User: The target is shikimate kinase from Eubacteriales.

Target sequence: MKKKFGNIVLCGFMGSGKTTVGRLLAQAAGRKFVDMDSYIEDKEKMSVSEIFGRRGEGYFRKAETKAAGELSLQSGLVIAAGGGTVLNRVNADILKANGITVMLDASLDAVKCRLKGDSSRPLLREGGEKAVENLYAERRGAYAAAAELKVNADGAPETVARCVLKELRCGGA

Starting binder: MKNKKRKKALKDLFTFADNYAEEYKKNGKKPSKKDMEDIKKKLEEKMKKKGIYDEKTVKILFLYLIALLE

The two are predicted to dock like this:
Amino acid sequence: MKKKFGNIVLCGFMGSGKTTVGRLLAQAAGRKFVDMDSYIEDKEKMSVSEIFGRRGEGYFRKAETKAAGELSLQSGLVIAAGGGTVLNRVNADILKANGITVMLDASLDAVKCRLKGDSSRPLLREGGEKAVENLYAERRGAYAAAAELKVNADGAPETVARCVLKELRCGGA
Amino acid sequence: MKNKKRKKALKDLFTFADNYAEEYKKNGKKPSKKDMEDIKKKLEEKMKKKGIYDEKTVKILFLYLIALLE
């Protein structure tokens, strides 16, 4: 009998497709989908941008830790973690306590292409492509360290979701 | 009905952890190793009293508390 995972957690850089792939993965796996940023926004009754502006980054990082705890006490989820969530090692450990973390590893070129079409991202306000490149290089190691599995995320979301399922069935990590 | 009771109990335990961490941060102090062991035991006791104890839940709530105390 196959070992059940509590939750499936997706991590990765912005533009890696966590939400879109996560939704498709949840549907294919018969699980509920949760976007962590949306979960926090619903609880706080304001957007992530408003939380940063009105309460500050520290407050948001505490909200992420609380969301990680609350969601990890449930099972049968696919959780799209925020881009900063697993950069905190304790958050990664909380999520791992009842789940398996999969990195959606999109190439820098794919990320840059996807972000050019989305002007709502805070990173675009901080200096364009160079800021994206620097942050991508800075964070990639942390996503890899937080994950038990890594899946190439350059393809179409449906293909990426199938690859994640395949890796999970093969006993991945 | 059981899920509603569990949700309430967990909400109370998160609030307990929040309040505990806030007292230490307000005073600029960190709990000692013994303090941390005592609070873990207290979390276990509270969970048993509420009928929701399991080791995974204790681990998650304890890690949550550790993250707050950073």

Expert: All structures here are computed, and each effect reflects a model's assessment of the interface rather than a measurement.

User: What do K56N and E70F do to the binder?

Expert: The mutant ranks worse. K56, in binder helix 3, hydrogen-bonds to target N98, whereas the shorter asparagine only grazes A97 and N98. In a binder loop, F70 loses the glutamate's faint touch on target V90. Either mutation could be responsible.

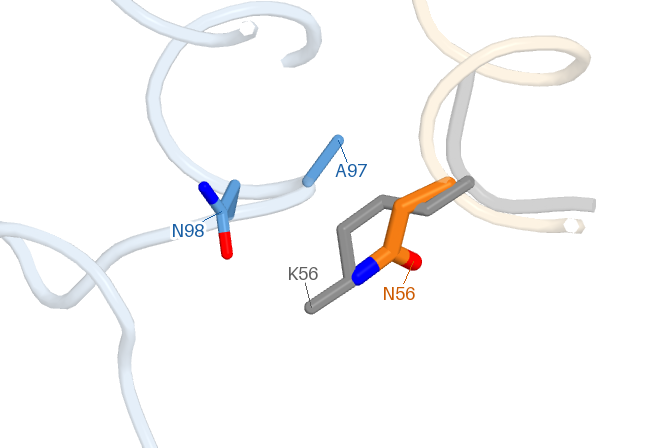
K56N beside target A97 and N98, with the old side chain gray, the new one orange and target residues blue. Here and below, any dashes link polar atoms that lie close in one sampled model; some don't hold up in repeat predictions, and the text doesn't count them.

User: What about K42L with L63K?

Expert: Predicted affinity is far lower. Position 42, in helix 2, has no lasting target contact either way. L63, in helix 3, rests against target V90, D93 and I94, and lysine loses V90. A charge probably suits this largely hydrophobic patch poorly.

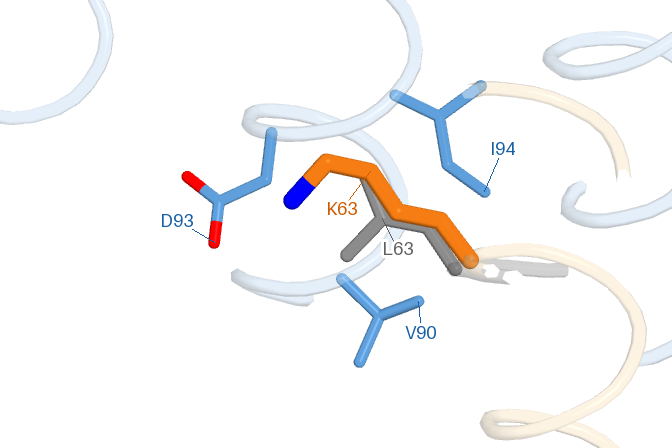
L63K with target V90, D93 and I94.

User: And F14M, L61E and Y64I?

Expert: This is a much poorer predicted binder, with no reliable placement on the target. Before, F14 in helix 1 covers target K66, G69, E70 and L73, while in helix 3 Y64 lies against T65 and K66 and L61 skims L73. Losing both rings may remove too much contact surface, though the added charge could also matter.

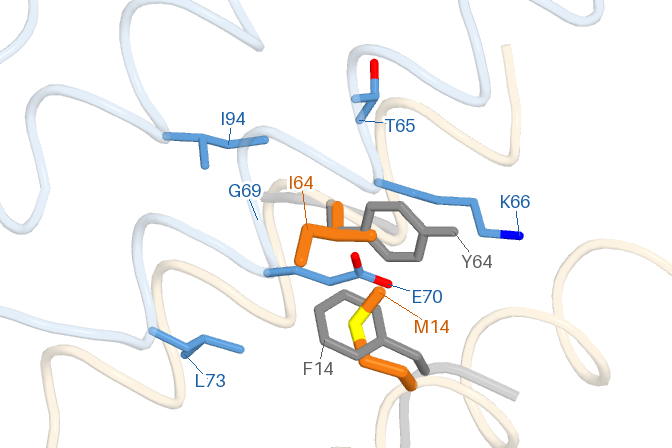
F14M and Y64I with target T65, K66, G69, E70, L73 and I94.

User: How do F14Q and Y64P fare?

Expert: They rank far worse, and the model cannot place the binder with confidence. The same aromatic contacts are at stake. Glutamine is more polar than phenylalanine, and proline may distort helix 3.

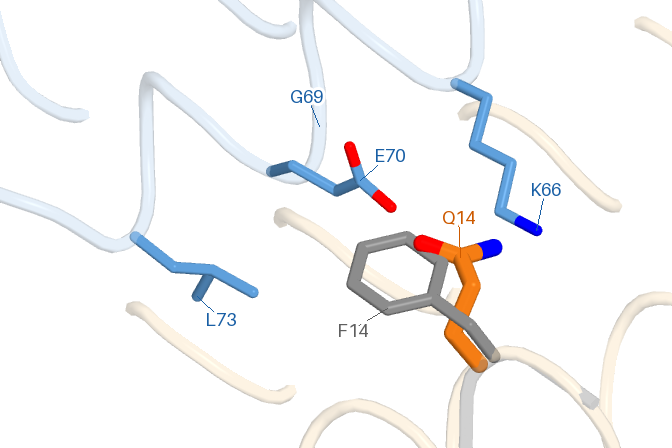
F14Q laid onto the earlier pose, with target K66, G69, E70 and L73.

User: What happens with T57F, K59S and E70G?

Expert: Predicted binding is reduced. In helix 3, F57 meets target L73 just as threonine does, but S59 gives up the lysine's contact with A97, plausibly for lack of reach. The binder's light touch on V90 from position 70 also goes.

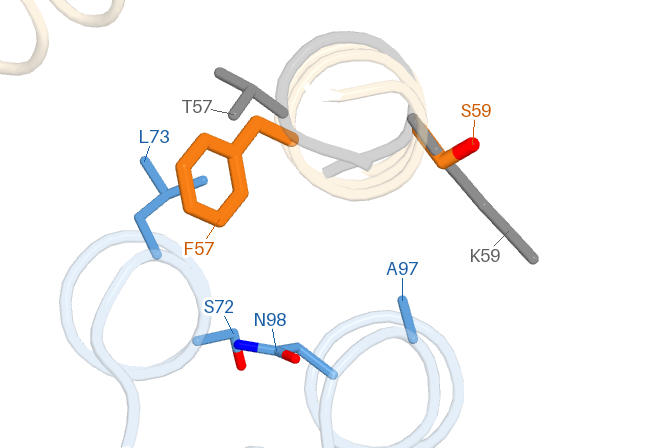
T57F and K59S with target S72, L73, A97 and N98.

User: And R6K with D18F?

Expert: Predicted affinity is much lower, with no trustworthy pose. Both original residues make polar links from helix 1: R6 hydrogen-bonds to the backbone of target L73, and D18 forms a salt bridge with K66. Phenylalanine cannot pair with that charge, which may explain the drop.

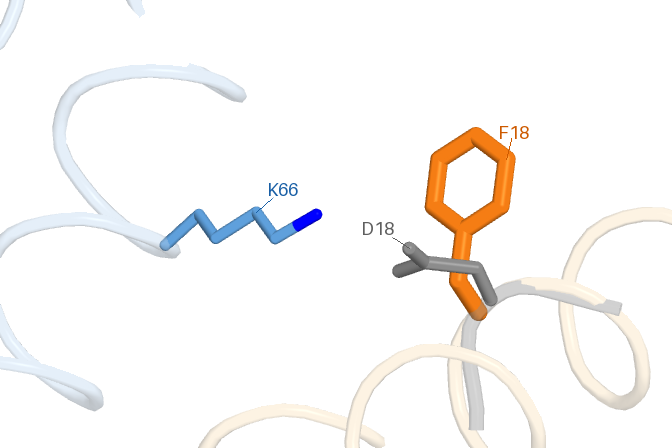
D18F laid onto the earlier pose, with target K66.

User: What if L63K comes with E45D?

Expert: The mutant ranks far worse. Position 45, in helix 2, makes no stable target contact. K63 leaves target V90, D93 and I94 for A97. Both L63K mutants suffer with different partners away from the interface, which points to the lysine as the cause.

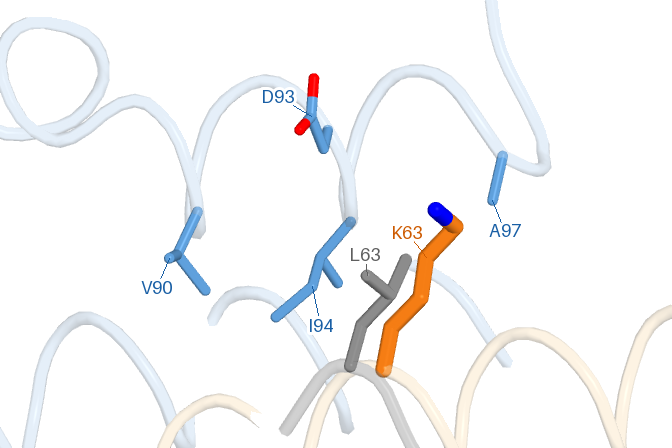
L63K with target V90, D93, I94 and A97.

User: How about T57W, L63A and Y64W?

Expert: This mutant is predicted to bind far more weakly, in a different pose. W57 moves from target L73 to D93 and A97, and A63 keeps only V90. W64 hydrogen-bonds to the T65 backbone and touches T65, G69 and I94, leaving K66. The added bulk apparently cannot replace the original fit.

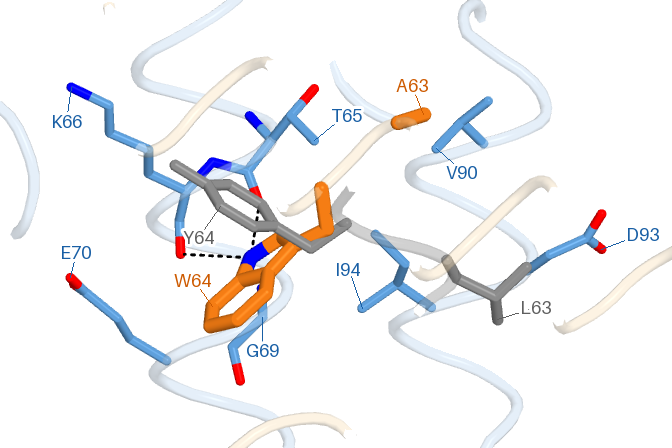
Y64W and L63A with target T65, K66, G69, E70, V90, D93 and I94.

User: What do L10H and K56T do?

Expert: Predicted binding is improved, and this mutant replaces the start as the running best. H10, in helix 1, sits against target L73 as leucine does. T56 stays against N98 without the lysine's hydrogen bond, so that bond seems dispensable. The contacts do not explain the gain.

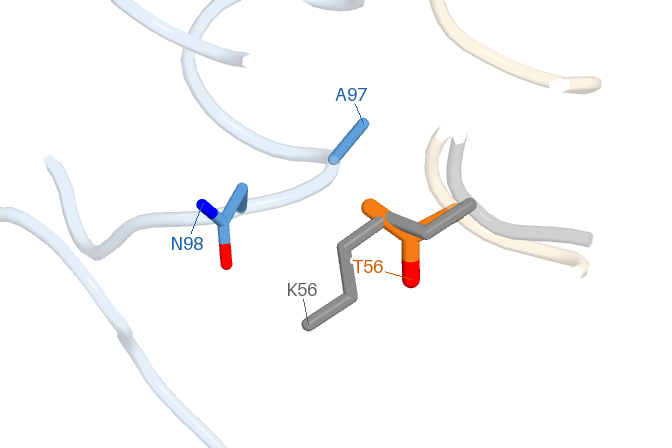
K56T with target A97 and N98.

User: From there, what about T56D and I60Y?

Expert: The pair ranks far worse, and its position on the target is uncertain. I60, in helix 3, nestles among target G69, S72, L73 and A97, where tyrosine may be too large. Aspartate also puts a charge where T56 meets N98.

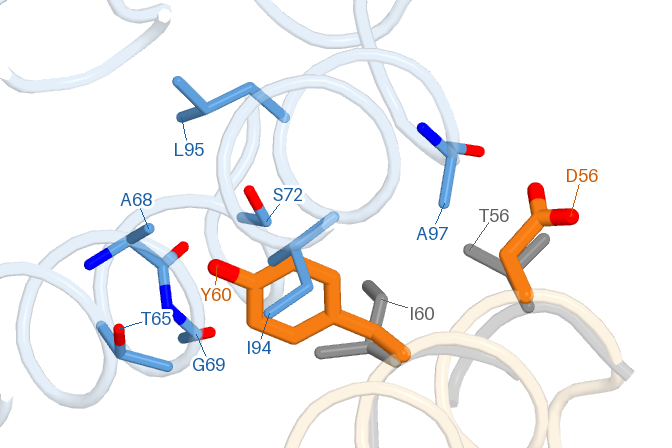
I60Y and T56D laid onto the earlier pose, with target T65, A68, G69, S72, I94, L95 and A97.

User: And F14L with I60T?

Expert: Predicted affinity is lower. L14 keeps target E70 and L73 but loses G69, while T60 keeps S72 and L73 but loses G69 and A97. Binder L61 takes over from T57 against L73. Glycine leaves a hollow on the target helix, which these smaller side chains probably fail to fill.

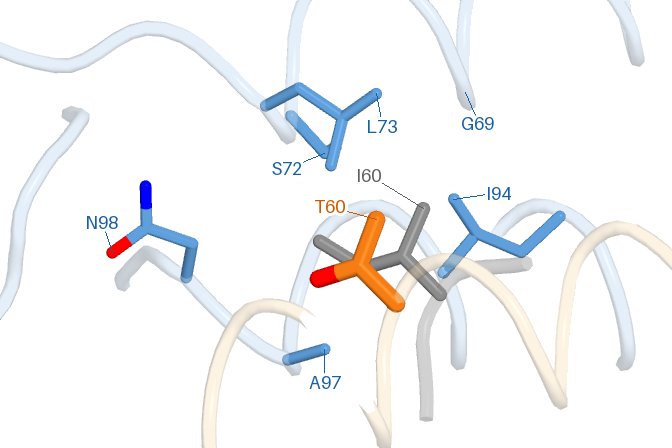
I60T with target G69, S72, L73, I94, A97 and N98.

User: What comes of F14W and D18G?

Expert: They make a much poorer predicted binder that has no dependable pose. Tryptophan may crowd the space F14 fills over target G69, E70 and L73. Glycine removes the salt bridge to K66 and may loosen helix 1.

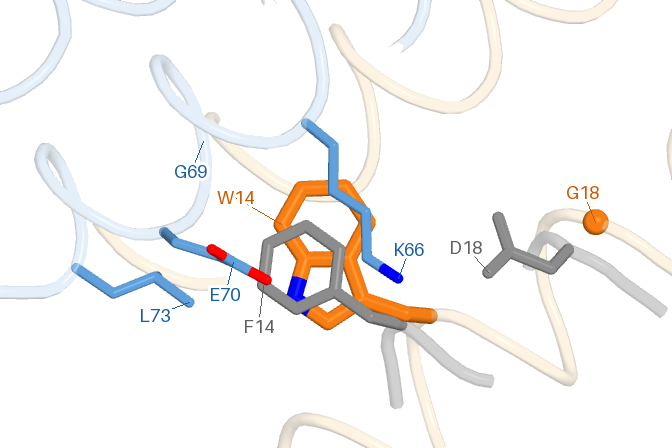
F14W and D18G with target K66, G69, E70 and L73.

User: How do K2S, T57R and A67S compare?

Expert: The mutant ranks better and becomes the running best. Position 2, in a loop, has no persistent target contact, and R57 keeps threonine's contact with target L73. In helix 3, A67 rests on V90, whereas serine only brushes T65 and V90. Binder F14 regains K66 and L61 settles against L73, which may help, but no single mutation can be credited.

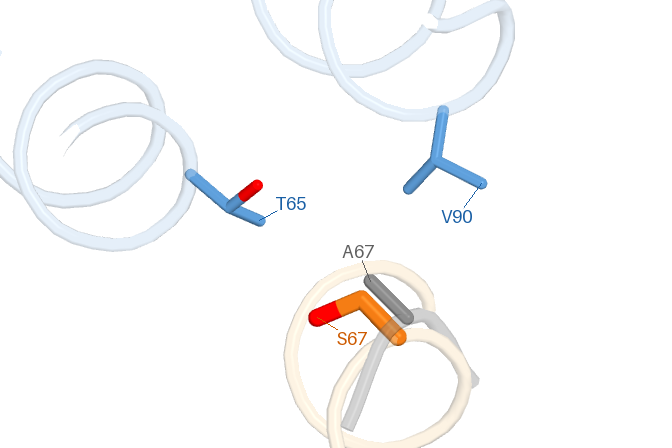
A67S with target T65 and V90.

User: What about F14Y, I60M and L63P?

Expert: Predicted binding is greatly reduced, and no convincing pose emerges. Proline probably disrupts helix 3 where L63 meets target D93 and I94. The added hydroxyl at 14 and the unbranched chain at 60 could also upset the fit around G69 and L73.

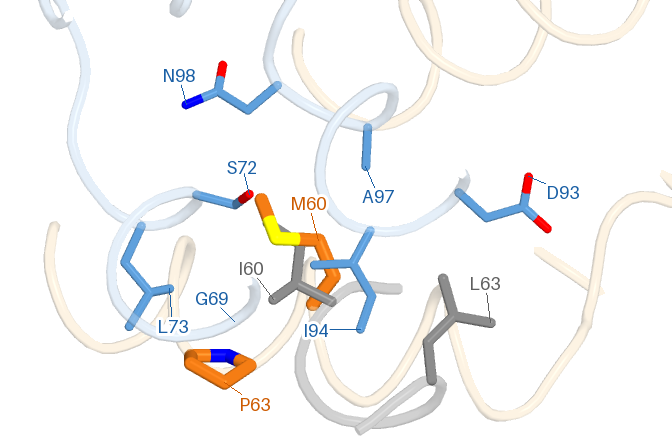
I60M and L63P with target G69, S72, L73, D93, I94, A97 and N98.

User: And R6M with L61M?

Expert: This mutant is predicted to bind more tightly and becomes the running best. R6 has already lost its hydrogen bond to the target, and M6 makes no lasting contact either. M61 touches target L73 more lightly than leucine does. These contacts leave the gain unexplained.

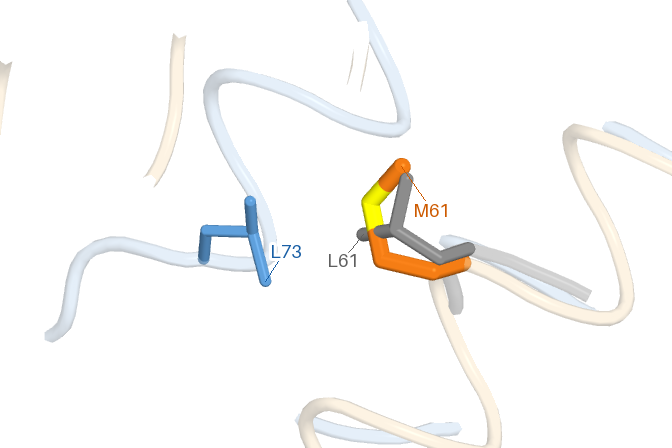
L61M with target L73.

User: Which design is best overall?

Expert: That last mutant, which ranks far better than the start and has a confidently predicted interface. It carries K2S, R6M, L10H, K56T, T57R, L61M and A67S.

Final binder: MSNKKMKKAHKDLFTFADNYAEEYKKNGKKPSKKDMEDIKKKLEEKMKKKGIYDETRVKIMFLYLISLLE

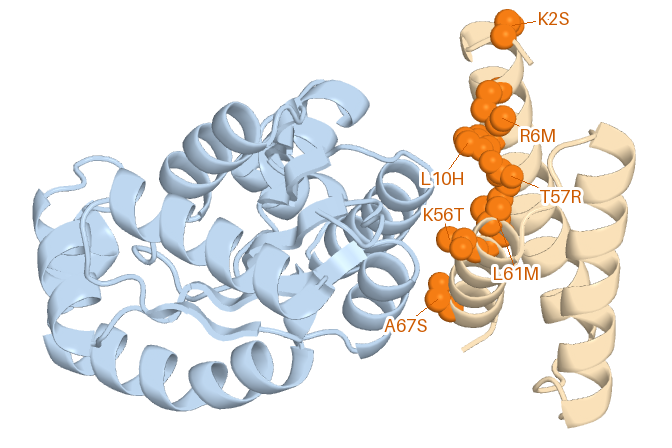
The final complex, with the target pale blue, the binder pale orange and side chains that differ from the start as orange spheres.

User: What does this target want from a binder?

Expert: The predictions favor close hydrophobic packing from binder helices 1 and 3: phenylalanine at 14 and isoleucine at 60 around target G69 and L73, leucine at 63 against D93 and I94, and tyrosine at 64 against T65 and K66. They also favor an acid at 18 to pair with K66 and a long side chain at 59 to reach A97. Every mutant altering these positions ranks worse, though always with several mutations at once.

The edges look more tolerant, accepting H10 and R57 against target L73 and T56 against N98. The predictions argue against lysine at 63, proline in helix 3, losing the salt bridge, and shrinking or enlarging the side chains at 14 and 60.